Biochemist: We start with an 84-residue minibinder against a bacterial SnoaL-like domain-containing protein.

Target: MKKYLITLLIINFFSLGCENQKNITDDQVINIVREFFDAFDVNNKDRDKNLSKIVTDDFIICELGKFYKLDEFLDLVDPMLSSMISTSWNLTDHVVTIDNGIAHSFHNNSGVFTNVDENGVKTNTHMKWLESALVVNEQGSLKLKYYQSENISSKVDTIQ

Starting binder: SSERRPLTRAERRKLYGALHDLMFKLIAAETKLEDLEAAGADGDEIEATRARVEELERKIDALMYEIWEVPNPDDAAIERMASL

The predicted pose of the binder on its target:
């Protein structure tokens, strides 16, 4: 009985939602990816609330050779973020493809992270990634469904 | 036994903390090595820094086998491949 009710609701929902696909723009896709990184800023006190609005319930991110659900990914990164003084990401060179309520973004990401090393010296770690994101329309809202990053360079500088 | 219990959340978070510490140390060592090579520094210092990079890479590899929950390959085989 539950299967038929869910199927009927899904069919009706998709029929009613066809018009929303016309409103997806490149800037909206780029913005949702930017919001994801804004949520992880070490000064953001509302991370989990912000993320719940912008990722799907079945969100997956690929890191360290594994697929992570959101809560597993937070466990992965929280030990690193908790020691950082500041975080900054700069996303550039976006290539966006939009079709039928689904969008893909491919882009560069440059990160700068400020830490104190084992000798008490402030350092900046510079990292660059090539990244891709899958964005979907979920109940009238754009949300991240899949994210993947490939680190392509890293270096550290001492802050004077 | 072929059975492996899943890592607890606390165990995972500890491994992730250790991984991040090693990754930042590796980035620092690799940066130092690149700078020394570009400056034409003393060969003994370059060799010592390269050995530090290799040590950190080996430690990260061993930690990743724990994180992936797979058996660690023979350490001697890993060292032989790293020396080629």
């Amino acid at each position: 009985m539950k299967k038929y009710l869910i199927t009927l609701l899904i069919i009706n929902f998709f029929s009613l939602g066809c018009e929303n696909q016309k409103n997806i723009t490149d800037d909206q896709v780029i913005n949702i990816v930017r919001e994801f990184f804004d949520a992880f800023d070490v000064n953001n006190k509302d991370r989990d609330k912000n993320l719940s609005k912008i990722v799907t319930d079945d969100f997956i991110i690929c890191e360290l050779g594994k697929f992570y659900k959101l809560d597993e990914f937070l466990d992965l990164v929280d030990p690193m973020l908790s020691s950082m003084i500041s975080t900054s990401w700069n996303l550039t060179d976006h290539v966006v493809t939009i079709d039928n309520g689904i969008a893909h973004s491919f882009h560069n990401n440059s990160g700068v992270f400020t830490n104190v090393d084992e000798n008490g010296v402030k350092t900046n770690t510079h990292m660059k990634w090539l990244e891709s994101a899958l964005v979907v329309n979920e109940q009238g809202s754009l949300k991240l469904k899949y994210y993947q990053s490939e680190n392509i360079s890293s270096k550290v500088d001492t802050i004077q | 036994s072929s059975e492996r219990r899943p890592l607890t959340r606390a165990e995972r978070r500890k491994l992730y903390g250790a991984l991040h510490d090693l990754m930042f140390k590796l980035i620092a060592a690799e940066t130092k090595l690149e700078d020394l090579e570009a400056a034409g520094a003393d060969g003994d210092e370059i060799e010592a820094t390269r050995a530090r990079v290799e040590e950190l890479e080996r430690k990260i590899d061993a930690l990743m086998y724990e994180i992936w929950e797979v058996p660690n390959p023979d350490d001697a085989a890993i060292e032989r491949m790293a020396s080629l």

How does it sit?

Structural biologist: Every structure and binding outcome here comes from computation rather than experiment. The binder's first helix supplies most of the interface. Its R9, R12 and R13 form salt bridges with target D75, while its Y16, L19, H20, F24 and I27 follow a largely nonpolar surface including target L64, L76, M80 and V156. From the second helix, binder W68 rests against target L64 and K66. Each trial makes replacements in the baseline, the best binder so far.

Biochemist: How does the L19D/A28Y variant bind compared with the start?

Structural biologist: About as tightly, by prediction, so the baseline stays. In the first helix, aspartate gives up most of leucine's contact with target L64, while tyrosine adds packing against target V156. The effects may cancel.

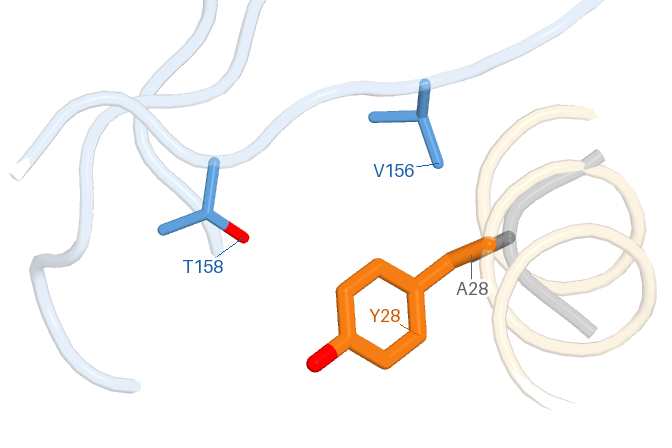
A28Y near target V156 and T158, with the old side chain gray, the new one orange and target residues blue. In every panel, a dashed line is a polar contact in that particular model; a bond that most other predictions lack is treated as absent in the text.

Biochemist: Is G17Y deleterious to binding?

Structural biologist: Yes, severely so in the prediction. Binder G17, in the first helix, just grazes target P79, and the variant cannot be placed reliably. There may be no room for a ring.

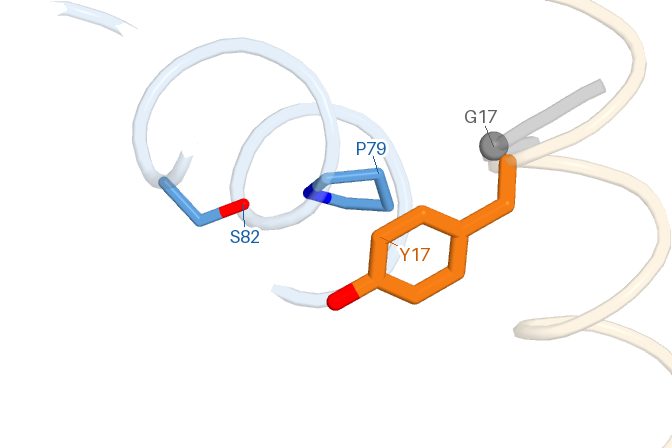
G17Y with target P79 and S82.

Biochemist: What does R9L/L19A do to the strength of the complex?

Structural biologist: It is predicted to weaken it greatly, leaving the pose uncertain. Leucine cannot keep the salt bridge to target D75, and alanine offers target L64 less surface. Either could be responsible.

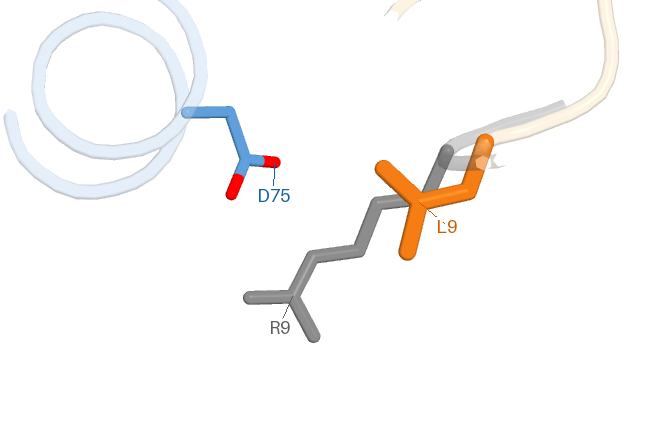
R9L laid onto the baseline pose, with target D75.

Biochemist: Will the target be bound less tightly after A77G/S83A?

Structural biologist: No, more tightly, as modelled, and this becomes the baseline. Binder positions 77, in the third helix, and 83, in a loop, have no consistent target contact before or after, so contacts don't explain the gain.

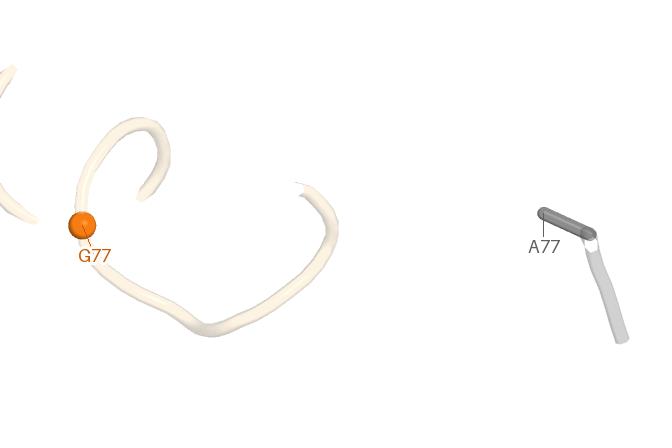
A77G, with the old binder laid onto the new pose.

Biochemist: Will I27V/A28N let the binder engage more strongly?

Structural biologist: No, the prediction is much weaker binding, with no dependable pose. Binder I27 nestles among target T125, S154, K155 and V156, and binder A28 skims that valine. Shortening the former may loosen the fit, though the polar asparagine could also contribute.

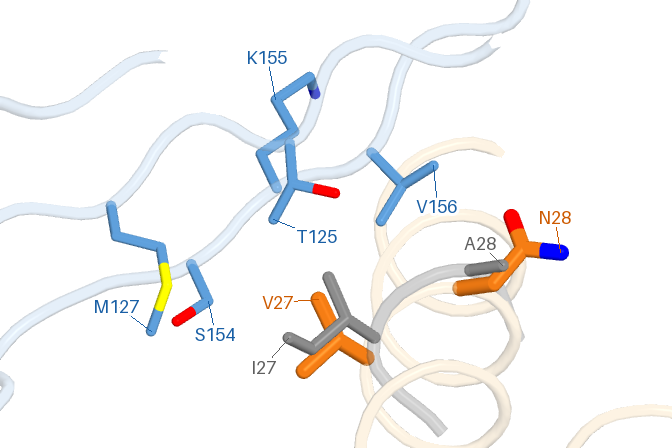
I27V/A28N with target T125, M127, S154, K155 and V156.

Biochemist: Does E45A weaken or strengthen the grip?

Structural biologist: Neither; the computed grip is essentially unchanged, and the baseline stays. This second-helix position has no lasting target contact as glutamate or alanine.

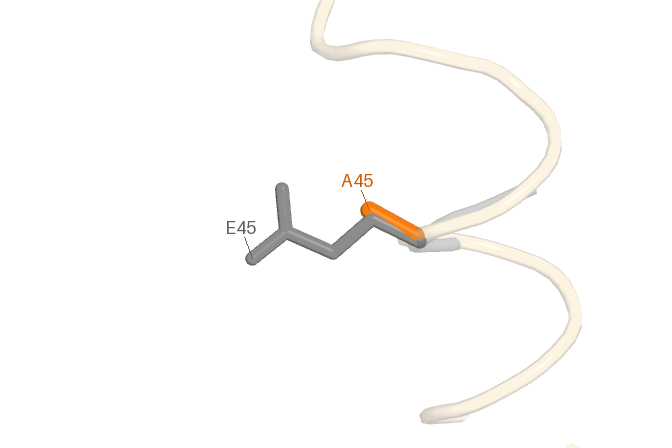
E45A, with no target residue close enough to draw.

Biochemist: How does Y65D/E69G compare with the baseline?

Structural biologist: It is predicted to bind more tightly and is carried forward. Neither binder position 65, in the second helix, nor 69, in the following loop, steadily touches the target in either version, so the cause is unclear.

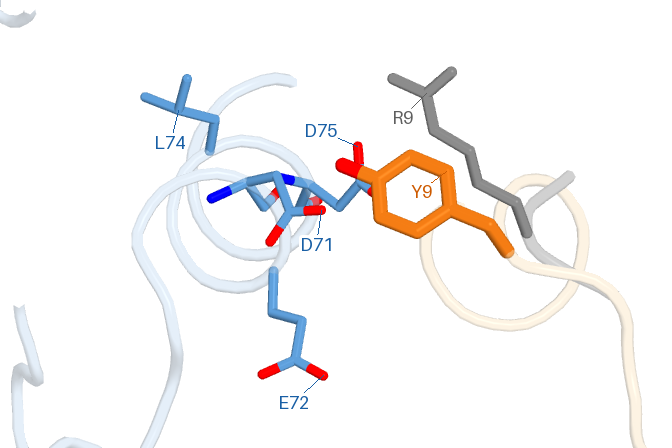
R9Y laid onto the baseline pose, with target D71, E72, L74 and D75.

Biochemist: Is R9Y/G17I deleterious to binding? It belongs just before Y65D/E69G, so its baseline is the A77G/S83A design.

Structural biologist: Yes, predicted binding falls sharply against that design, with no trustworthy pose. Tyrosine removes the charge facing target D75, and isoleucine adds bulk beside target P79; either may hurt. Both are dropped, and the baseline from here carries A77G/S83A/Y65D/E69G.

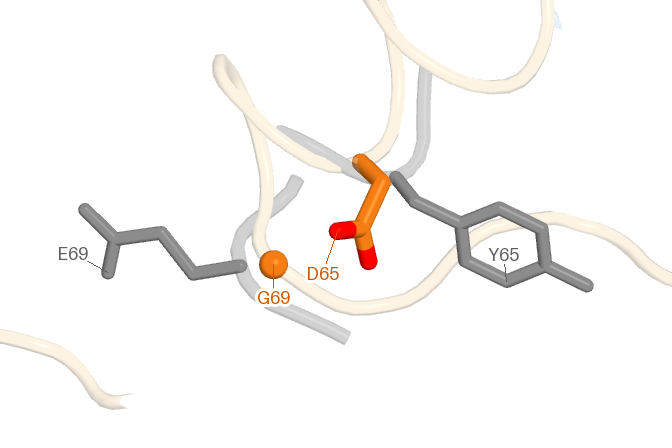
Y65D/E69G, with no target residue close enough to draw.

Biochemist: What does R9N/R13Y do to the strength of the complex?

Structural biologist: It weakens the modelled complex greatly, and no reliable pose emerges. Binder R9 pairs with target D75, and binder R13 with target D75 and D78. Neutral side chains cannot form those salt bridges, which probably explains the loss.

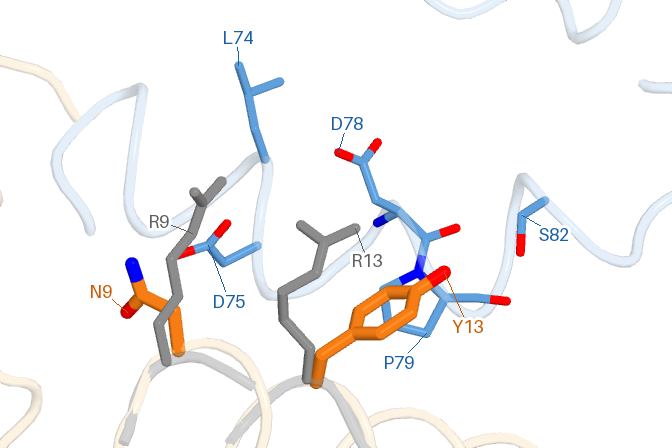
R9N/R13Y laid onto the baseline pose, with target residues including D75, D78 and P79.

Biochemist: Will the target be bound less tightly after F24Y/M64F?

Structural biologist: Yes, less tightly, by prediction. Binder F24 lies against target M80, M84 and T125; tyrosine instead hydrogen-bonds to target T123 and leans on target V156. Binder I27 also loses target T125. In the second helix, binder F64 packs against target L64 and K66, where methionine hardly reaches, but apparently cannot offset those losses.

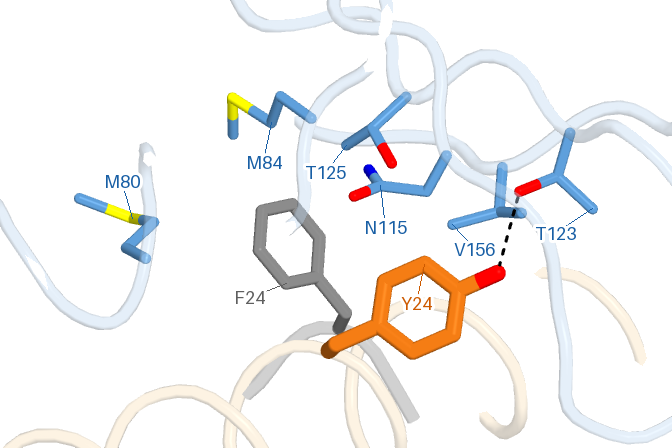
F24Y with target residues including M80, M84, T123, T125 and V156.

Biochemist: Will I78A/A82M let the binder engage more strongly?

Structural biologist: No, it is expected to engage about as strongly, so it is not kept. Both are loop positions, and binder 78 stays without steady contact. Binder M82 newly reaches target M80 and M127, and binder L84 meets target F40. Extra contacts need not improve predicted binding.

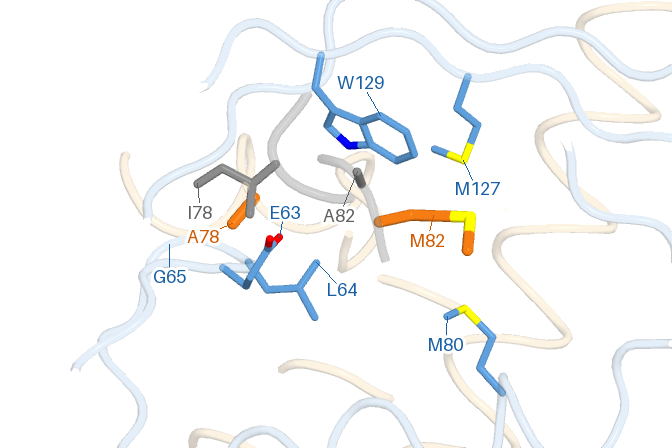
I78A/A82M with target residues including L64, M80, M127 and W129.

Biochemist: Does F24V/A82L weaken or strengthen the grip?

Structural biologist: It weakens the predicted grip. Valine loses the ring's contacts with target M80, M84 and T125 and only brushes target V156. The pose shifts, and binder H20 loses its hydrogen bond to the backbone of target L76. Binder position 82 makes no steady contact either way, so the missing ring is the likelier cause.

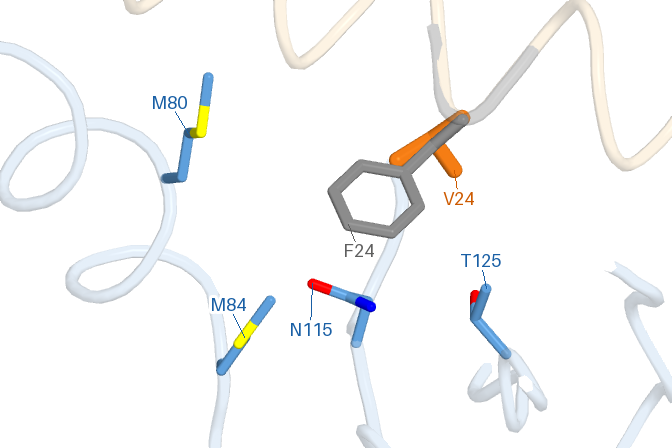
F24V with target M80, M84, N115 and T125.

Biochemist: How does A18I/E79Q bind compared with the baseline?

Structural biologist: Much the same in the prediction, and the baseline stands. Binder positions 18, in the first helix, and 79, in a loop, lack persistent target contacts before and after.

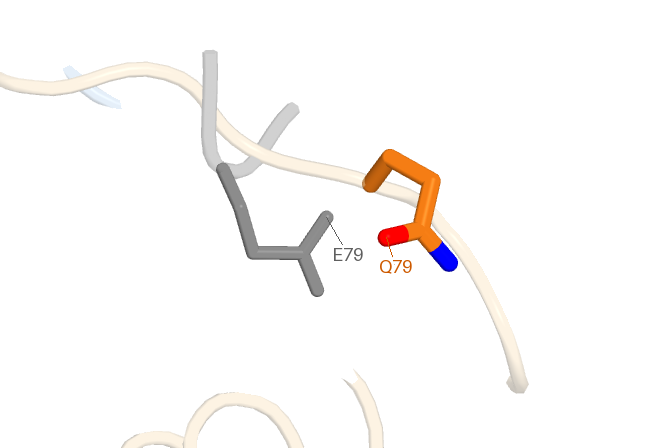
E79Q, with the old binder laid onto the new pose.

Biochemist: Is H20W deleterious to binding?

Structural biologist: No, it is predicted to be advantageous and joins the baseline. Tryptophan keeps histidine's hydrogen bond to the target L76 backbone and its contact with target M80, while adding packing against target L64 and L76. The larger ring probably fills this nonpolar patch better while still offering a hydrogen-bond donor.

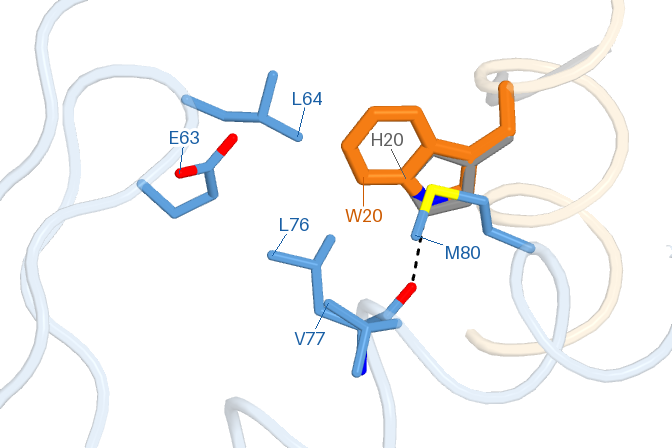
H20W with target E63, L64, L76, V77 and M80.

Biochemist: What does Y16F/F24M do to the strength of the complex?

Structural biologist: It is predicted to weaken it greatly. Binder F16 retains tyrosine's contacts with target D75 and L76, but binder M24 keeps only target T125, losing both target methionines. The pose shifts, with new contacts from binder R12, R13 and M64 to target D75, D78 and K66, respectively. Losing the ring plausibly hurts, though the missing tyrosine hydroxyl may matter too.

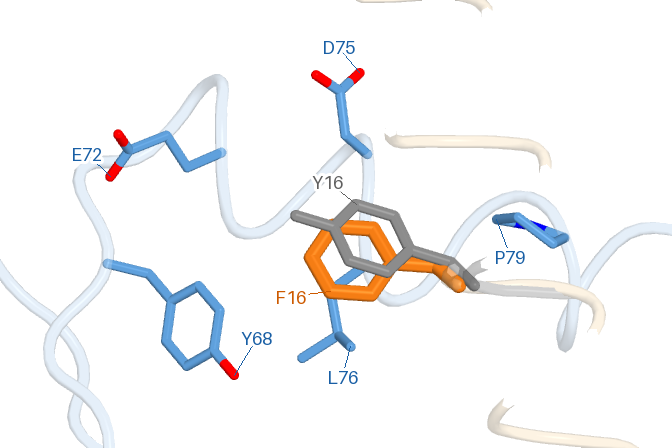
Y16F with target Y68, E72, D75, L76 and P79.

Biochemist: Will the target be bound less tightly after L19R/F24V?

Structural biologist: Yes, far less tightly, as modelled. Arginine packs against target L64, which leucine now only grazes, but valine again abandons the target methionines. The pose shifts: binder W20 trades its hydrogen bond to target L76 for one to target S83, and binder I27 loses target T125. Added contacts from binder R12 and R13 to the target aspartates apparently cannot compensate.

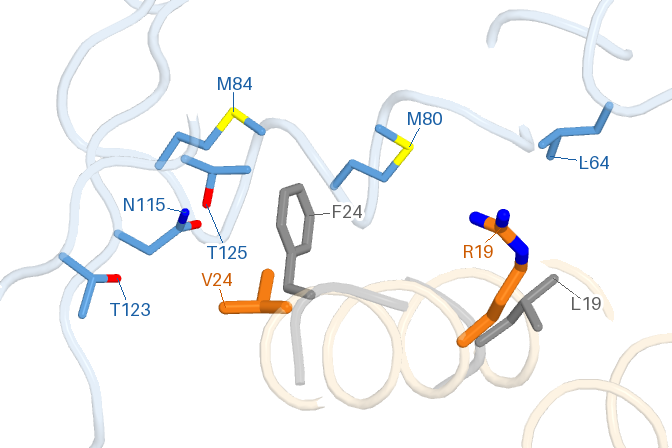
L19R/F24V with target residues including L64, M80, M84 and T125.

Biochemist: Will L19A/R80Y let the binder engage more strongly?

Structural biologist: No, less strongly, by prediction. Alanine loses leucine's light touch on target L64, while binder loop position 80 has no steady contact either way. That small change hardly explains the result, especially since L19D/A28Y is tolerated.

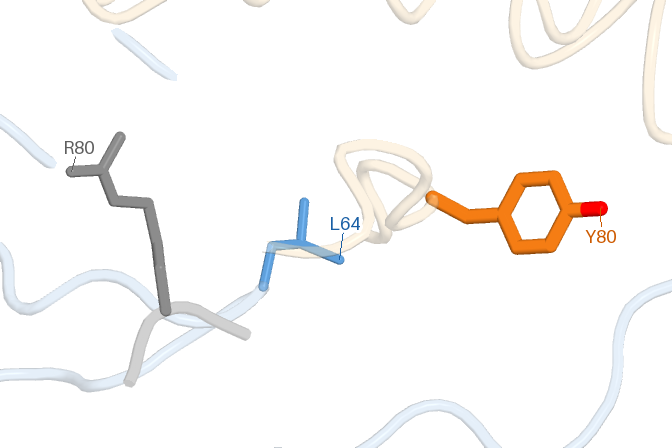
R80Y with target L64, the old binder laid onto the new pose.

Biochemist: Which design is best overall?

Structural biologist: The one carrying H20W/Y65D/E69G/A77G/S83A. Its predicted binding is far better than the start's, and its interface is modelled with confidence.

Final binder: SSERRPLTRAERRKLYGALWDLMFKLIAAETKLEDLEAAGADGDEIEATRARVEELERKIDALMDEIWGVPNPDDAGIERMAAL

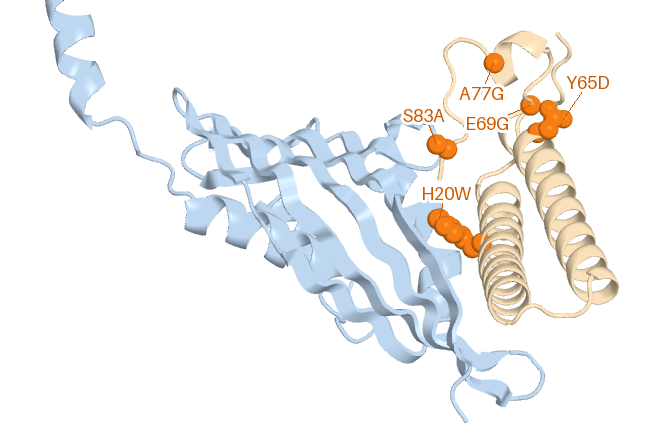
The final complex, with the target pale blue, the binder pale orange and side chains differing from the start as orange spheres.

Biochemist: What does this target want from a binder?

Structural biologist: The predictions favor a helix with positive charge followed by large nonpolar side chains. Arginines at binder 9 and 13 meet the acidic patch of target D75 and D78, and binder Y16 covers target D75 and L76. Tryptophan at binder 20, the only gain isolated to one replacement, combines packing with a backbone hydrogen bond. Phenylalanine at binder 24 suits target M80 and M84, and isoleucine at binder 27 fits beside target T125 and V156. Binder T31 hydrogen-bonds to the target V156 backbone, and binder W68 covers target L64 and K66. The retained pairs outside the interface are also favored, for reasons the contacts don't reveal.

The predictions disfavor bulk at binder 17, and designs that neutralize binder R9 or R13, shorten binder I27, or replace binder F24 with valine, methionine or tyrosine. Apart from G17Y, those warnings rest on paired replacements, so individual blame remains an inference.